Researcher: The target is an RNA-binding protein from Aeromonas: MTNKKIFMIEALIKSEQAVDVFLVNGICLKGRLVAQTSGYLVLSDFMAKKAPQIIYRHAISTIVPIGAFDVESALVDPMLPECKQGEALLDAIMSQNLSTSVFMMNGIRLVGILVSQTEESFLMKVFNGCQEIRKAAIATIVPS

The starting minibinder is: SAEREELIAQIGQLIRGTGVWRSFVIRAYRERLKRAKSKKEKKEIRRRLRRRLRLIAEDFNEKMRDLLEALAEAD

The two are predicted to dock like this:
Amino acid sequence: MTNKKIFMIEALIKSEQAVDVFLVNGICLKGRLVAQTSGYLVLSDFMAKKAPQIIYRHAISTIVPIGAFDVESALVDPMLPECKQGEALLDAIMSQNLSTSVFMMNGIRLVGILVSQTEESFLMKVFNGCQEIRKAAIATIVPS
Amino acid sequence: SAEREELIAQIGQLIRGTGVWRSFVIRAYRERLKRAKSKKEKKEIRRRLRRRLRLIAEDFNEKMRDLLEALAEAD
């Protein structure tokens, strides 16, 4: 059997199966994968009524399904929807001026309003000023 | 008062945030429906959408009730 592309994230989004997402900084996030983009995943736990979380791919160590997982489903392209919905979420968070927590890779939590972005950074408005946040340093973004 | 103004701001955040999330969920499930191949699969997707929208509404109502009660008690 030759090498095949692995579609585990896609299979988990399609099944809506519960997962543990382990971050490189040792934090474990629980929920269900709802969407993905090239840069991040969207995690939500509707049963726990927790806010949705944007998780940057560079912050992820491993993703562990909770319960039985059919390994063969990770080897078949499930033909998931386009990633536009994930990008639209972040755009909406910014355009609606939602109070947002940005959890850094080092564990620090920044709170403010994400007002603009570039390829590499966000500009966040805080109490008495603003600050630039490098995307490479972000672990998760959690809107209110 | 400062407490009253903060509660009003939190209500605004709740309304806008719930709207953003609700719209995201509806769009995500509509895309899944477009790609579904069978009537059985479409029926399951619609059921999951209804359940998720109900959970969003329940969460909104609970949080809004708490904020309105706090606002009624502010100065």

Modeller: All structures and binding effects here are computed, not measured.

Researcher: What's the binding outcome of p.Ala28Val?

Modeller: A predicted improvement, so it becomes the baseline. On binder helix 1, Ala28 grazes target Gln85, whereas valine brushes target Val34 and Ala35. A little more hydrophobic bulk may suit that nonpolar patch, though the contacts are light.

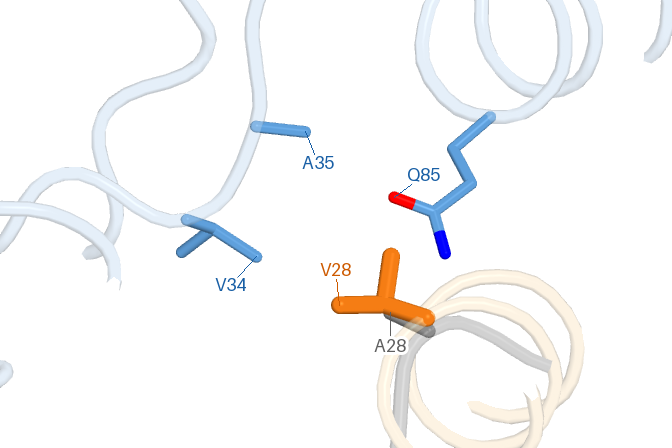
The p.Ala28Val edit, old side chain gray and new orange, with target Val34, Ala35 and Gln85 in blue. In every panel, a dashed line is a polar contact in that particular model; the text counts only contacts that most of the models share.

Researcher: Is p.Gln13Asn + p.Trp21Tyr + p.Arg27Gly + p.Leu55Tyr predicted to improve on the baseline?

Modeller: Yes, and all four edits carry forward. Asn13 keeps glutamine's hydrogen bond to the target's Ser99 backbone and adds one to Ser144's. Tyr21 leaves tryptophan's contacts with target Val34, Val42 and Ser44 and bonds to the backbone of Ala48 and Lys50. Gly27 gives up target Ala88, while Tyr55, on helix 2, reaches target Met47. No edit can be credited alone.

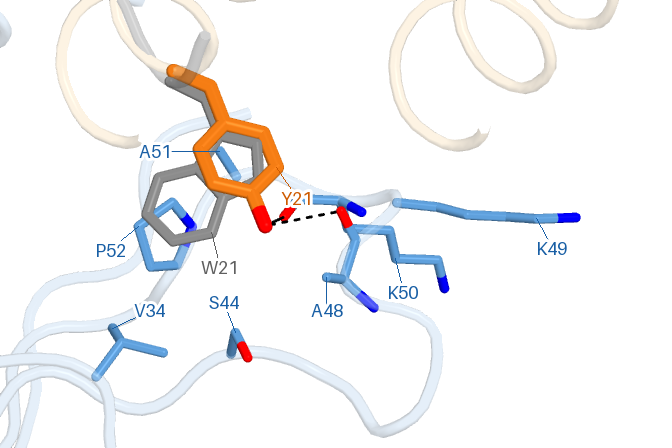
The p.Trp21Tyr edit with target Val34, Ser44 and Ala48 through Pro52.

Researcher: Is p.Val20Phe + p.Glu31Ser + p.Lys63Asp a stronger binder than the baseline?

Modeller: No, it is predicted to be far weaker, with no reliable placement. Binder Val20 nestles against target Ala92, Gln96 and Leu98, where a ring may not fit. The other two positions hardly meet the target, making Phe20 the main suspect.

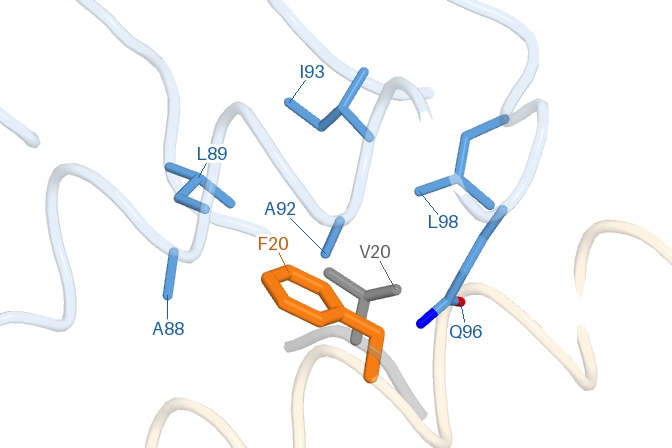
The p.Val20Phe edit with target Ala92, Gln96 and Leu98.

Researcher: Should I expect p.Val25Thr to leave binding intact, or change it?

Modeller: Leave it intact, by prediction. Neither side chain makes lasting contact with the target here. The baseline keeps valine.

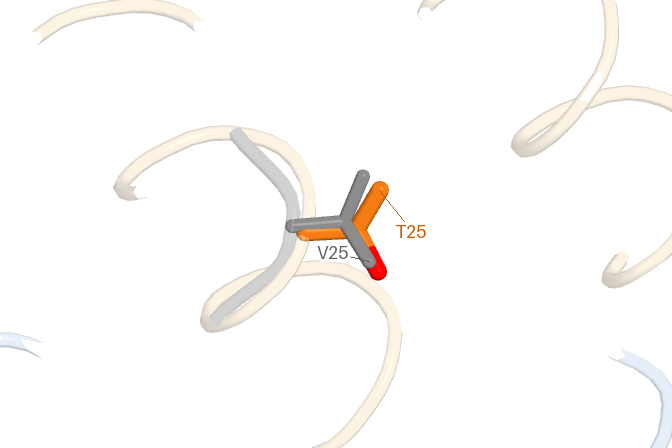
The p.Val25Thr edit, with no target residue close enough to draw.

Researcher: Briefly: p.Gly17Ala + p.Ser23Asn + p.Arg52Glu and binding?

Modeller: Predicted binding improves, making this the baseline. Ala17's methyl rests on target Leu98, which glycine only skims, and position 23 stays off the interface. Glu52 forfeits arginine's salt bridge to target Glu16, but may relieve repulsion from target Arg32. Binder Tyr21 also trades its bonds to target Ala48 and Lys50 for packing against Phe46 and Pro143. The contributions can't be separated.

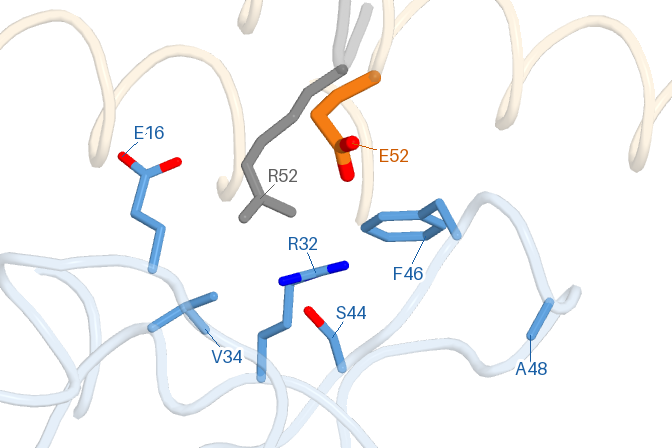
The p.Arg52Glu edit with target Glu16, Arg32 and Phe46.

Researcher: Rate p.Asn23Ser + p.Arg35His + p.Glu52Phe for binding.

Modeller: Harmful, the prediction says. Ser23 grazes target Gln85, His35 retains target Pro81, and Phe52 leans on target Phe46, which binder Tyr21 loses. That exchange, or losing the negative charge, might be the cost.

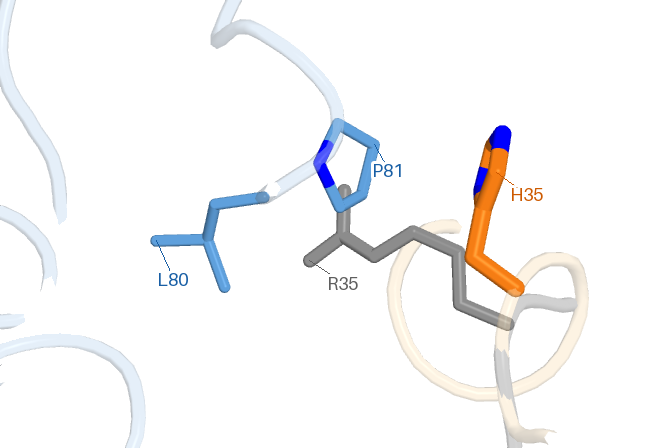
The p.Arg35His edit with target Leu80 and Pro81.

Researcher: What's the outcome of p.Asn13Ser + p.Val25Ile + p.Asp59Thr?

Modeller: A large reduction in predicted binding. Ser13 loses asparagine's backbone bonds to target Ser99 and Ser144, perhaps because it is too short. Ile25 keeps the contact valine now has with target Phe46, while Thr59 loosens from target Lys49.

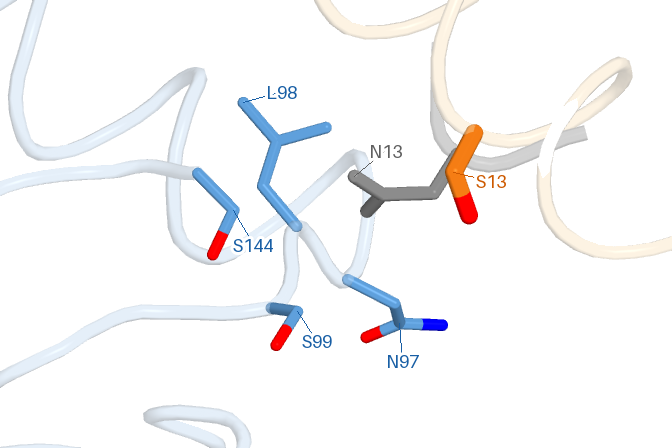
The p.Asn13Ser edit with target Asn97, Ser99 and Ser144.

Researcher: Is p.Ala17Leu + p.Arg48His + p.Tyr55Glu predicted to be an improvement?

Modeller: No, a big step backward. Leu17 reaches past target Leu98 to Pro143 and Ser144, but His48 loses the salt bridge to target Glu16, and Glu55 leaves target Phe46 and Met47 for Lys49. The lost charge pairing and aromatic packing plausibly outweigh any gain.

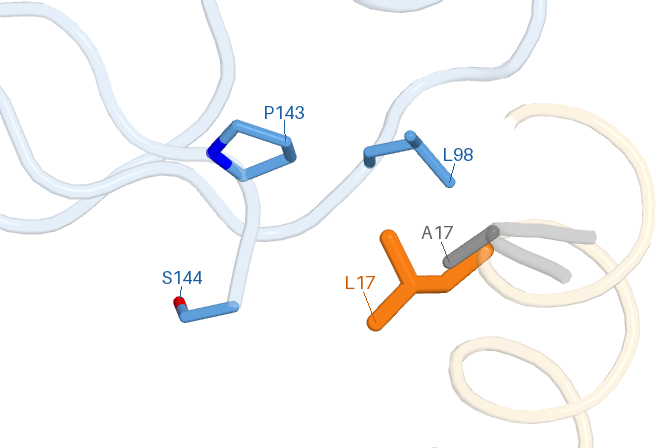
The p.Ala17Leu edit with target Leu98, Pro143 and Ser144.

Researcher: Is the p.Asn23Thr + p.Val28His + p.Asp59Trp mutant a stronger binder?

Modeller: No, weaker as modelled. Thr23 stays clear of the target, His28 swaps contact with target Gln85 for a bond to Val34's backbone, and Trp59 adds target Phe46 and Ala51. A bulky, polar ring may suit position 28 poorly, though the contacts alone don't explain the drop.

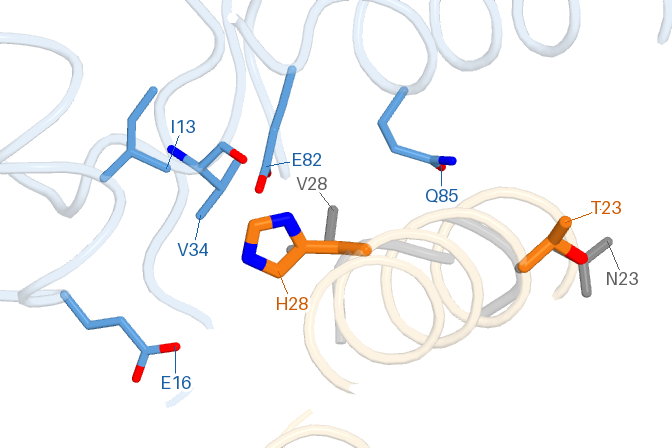
The p.Val28His + p.Asn23Thr edits with target Val34, Glu82 and Gln85.

Researcher: Should p.Val20Asn + p.Tyr21Phe + p.Phe24Val + p.Ile56Met leave binding intact, or change it?

Modeller: Change it, much for the worse, with no dependable complex predicted. Binder Phe24 normally fills a largely hydrophobic site formed by target Val34, Ala35, Val42, Pro52, Gln85 and Leu89. Shrinking it while making position 20 polar probably undermines the core. The edits at 21 and 56, both beside target Phe46, can't be judged separately here.

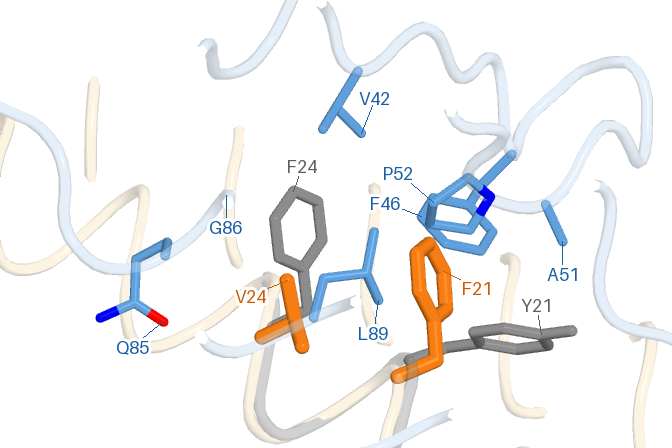
The p.Phe24Val + p.Tyr21Phe edits laid onto the baseline pose, with target Val42, Phe46, Pro52 and Leu89.

Researcher: Briefly: p.Asn13Gln + p.Phe24Leu + p.Arg48Glu and binding?

Modeller: Predicted binding is badly impaired, and no convincing arrangement emerges. Gln13 restores the starting residue, so I suspect the others more: Leu24 removes the central ring, and Glu48 puts a like charge where arginine pairs with target Glu16.

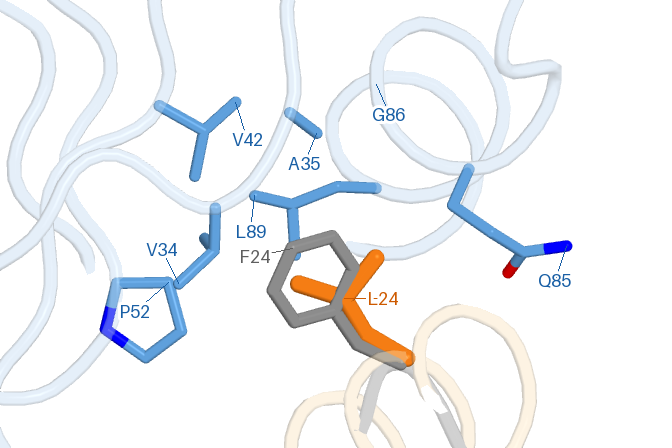
The p.Phe24Leu edit laid onto the baseline pose, with target Val34, Val42 and Leu89.

Researcher: Rate p.Arg32Leu + p.Arg48Ile + p.Asp59Tyr.

Modeller: Very harmful to predicted binding, leaving the binder's position uncertain. Both arginines form salt bridges with target Glu16, which hydrocarbon side chains cannot replace. That seems a likelier cause than the new ring beside target Lys49.

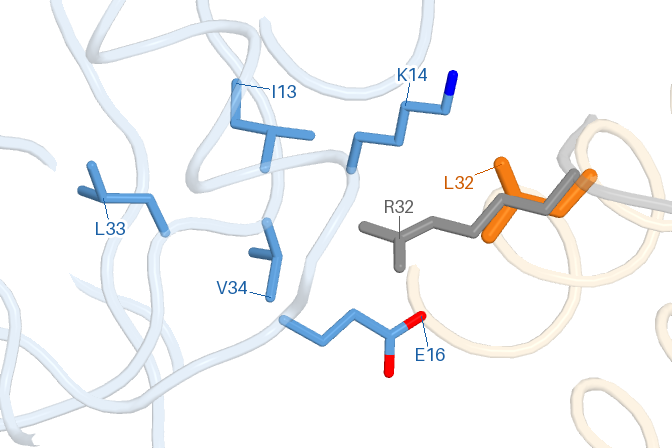
The p.Arg32Leu edit laid onto the baseline pose, with target Ile13 and Glu16.

Researcher: What's the binding outcome of p.Asp59Trp alone?

Modeller: No meaningful predicted shift, so aspartate stays. Tryptophan keeps target Lys49 and adds Phe46 and Ala51, while binder Val25 loses target Phe46. This points toward His28 as the problem in the earlier mutant containing Trp59.

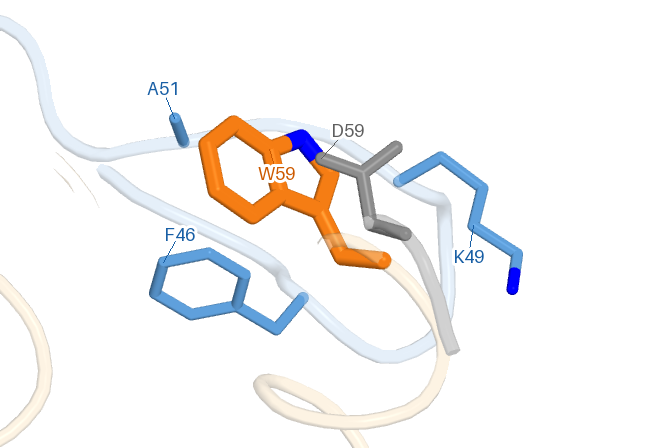
The p.Asp59Trp edit with target Phe46, Lys49 and Ala51.

Researcher: Is p.Arg16His + p.Val28Leu + p.Glu52Lys + p.Ile56Leu predicted to improve on the baseline?

Modeller: No, a step backward. His16 loses arginine's hydrogen bonds to the backbone of target Gln96 and Asn97, a plausible cause. Leu28 gains packing against target Val34, Leu56 retains target Phe46, and Lys52 pairs with target Glu16, though its positive charge may also repel target Arg32.

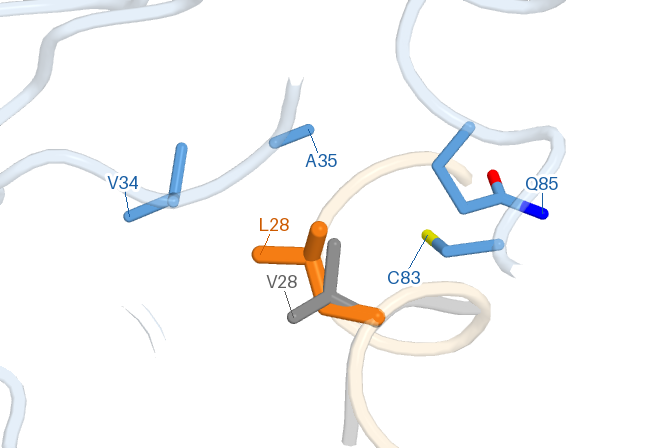
The p.Val28Leu edit with target Val34, Ala35 and Gln85.

Researcher: Is p.Arg35Ile a stronger binder than the baseline?

Modeller: No, it is predicted to be equivalent and isn't kept. Both side chains lie against target Pro81, so the charge appears dispensable.

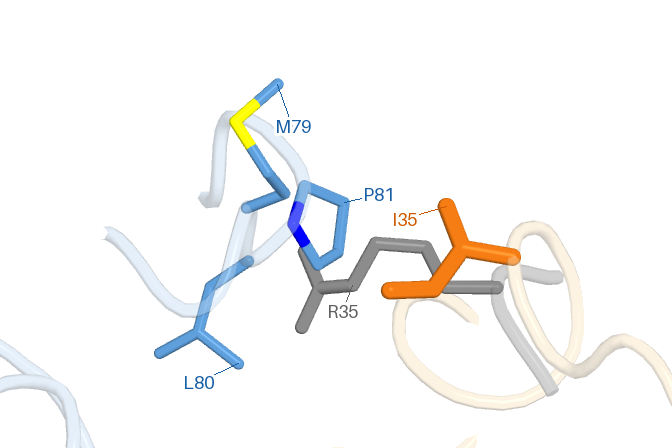
The p.Arg35Ile edit with target Met79, Leu80 and Pro81.

Researcher: Should I expect p.Phe24Ile + p.Gly27Thr + p.Arg35Asn to change binding?

Modeller: Yes, expect it to be far worse. Of phenylalanine's target partners, Ile24 keeps only Leu89. Thr27 settles against target Gln85 and Asn35 retains target Pro81, so the underfilled hydrophobic site is the likeliest explanation.

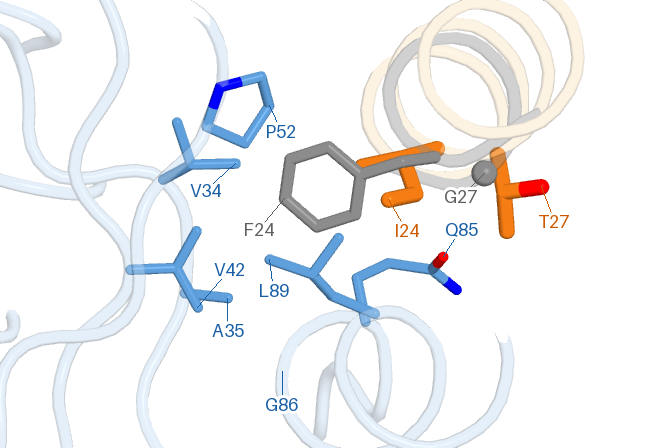
The p.Phe24Ile + p.Gly27Thr edits with target Val34, Val42, Gln85 and Leu89.

Researcher: Briefly: p.Tyr21Phe and binding?

Modeller: No appreciable computed effect, and tyrosine stays. The hydrogen bond to target Pro143's backbone goes, but the ring still meets target Phe46, Ala51, Pro52 and Pro143. The hydroxyl seems to add little.

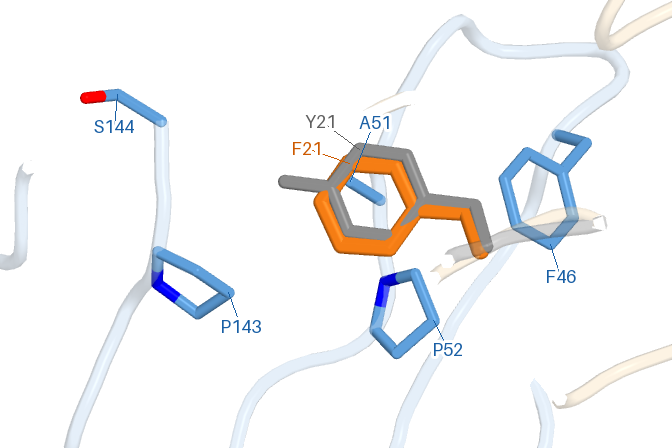
The p.Tyr21Phe edit with target Phe46, Ala51, Pro52 and Pro143.

Researcher: Rate p.Arg35Asn alone.

Modeller: Neutral, by prediction, and not adopted. Asparagine contacts target Pro81 as arginine does, suggesting that Ile24, Thr27 or both cause the earlier mutant's drop.

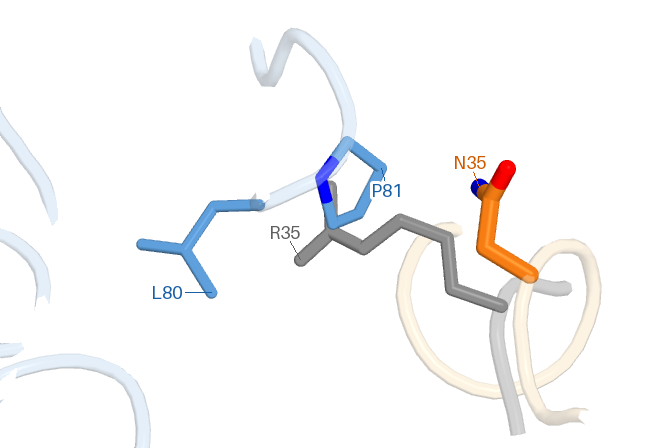
The p.Arg35Asn edit with target Leu80 and Pro81.

Researcher: What's the binding outcome of p.Arg32Ser?

Modeller: A large predicted reduction. Binder Arg32 forms a salt bridge with target Glu16 and a hydrogen bond to target Ile13's backbone, and serine makes neither. The binder shifts, its Tyr29 releasing target Glu16 and its Arg16 releasing target Asn97. This long, charged side chain apparently anchors helix 1.

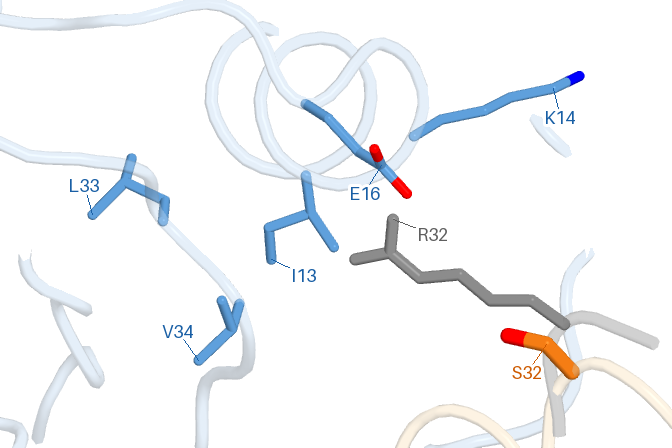
The p.Arg32Ser edit with target Ile13, Lys14 and Glu16.

Researcher: Which design is best overall?

Modeller: The one carrying p.Gln13Asn + p.Gly17Ala + p.Trp21Tyr + p.Ser23Asn + p.Arg27Gly + p.Ala28Val + p.Arg52Glu + p.Leu55Tyr. Its interface is confidently modelled, and its predicted binding is far better than the starting design's.

Its sequence is: SAEREELIAQIGNLIRATGVYRNFVIGVYRERLKRAKSKKEKKEIRRRLRRELRYIAEDFNEKMRDLLEALAEAD

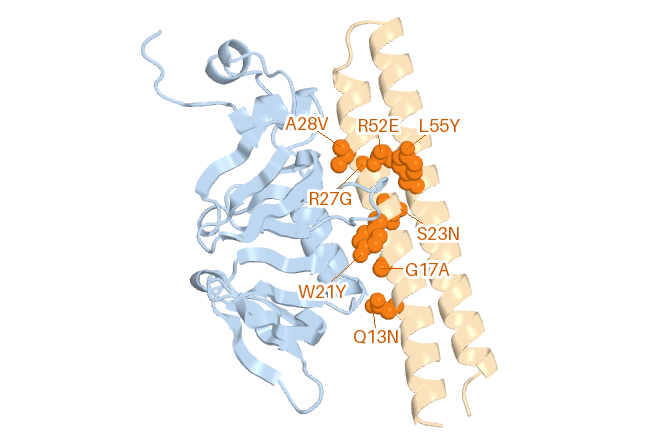
The final complex, target pale blue and binder pale orange, with side chains that differ from the start as orange spheres.

Researcher: What does this target want from a binder?

Modeller: The predictions favor a hydrophobic face on helix 1 with polar anchors at either end. In the middle, the binder offers aromatic Phe24, a tyrosine or phenylalanine at 21, and compact Ala17, Val20 and Val28. At one end, its Asn13 and Arg16 hydrogen-bond to target backbone. At the other, its Arg32, supported by Tyr29 and helix 2's Arg48, engages target Glu16. Binder Tyr55 and Ile56 cover target Phe46, and glutamate appears to suit position 52.

Positions 35 and 59 tolerate the single edits tried. The predictions argue against shortening binder Arg32, removing the positive charge at 48, shrinking Phe24, putting bulky or polar residues at 20, or losing the backbone bonds from 13 and 16. Among these preferences, only Arg32 and Val28 show their value in single edits; the rest are inferred from combined edits and contacts.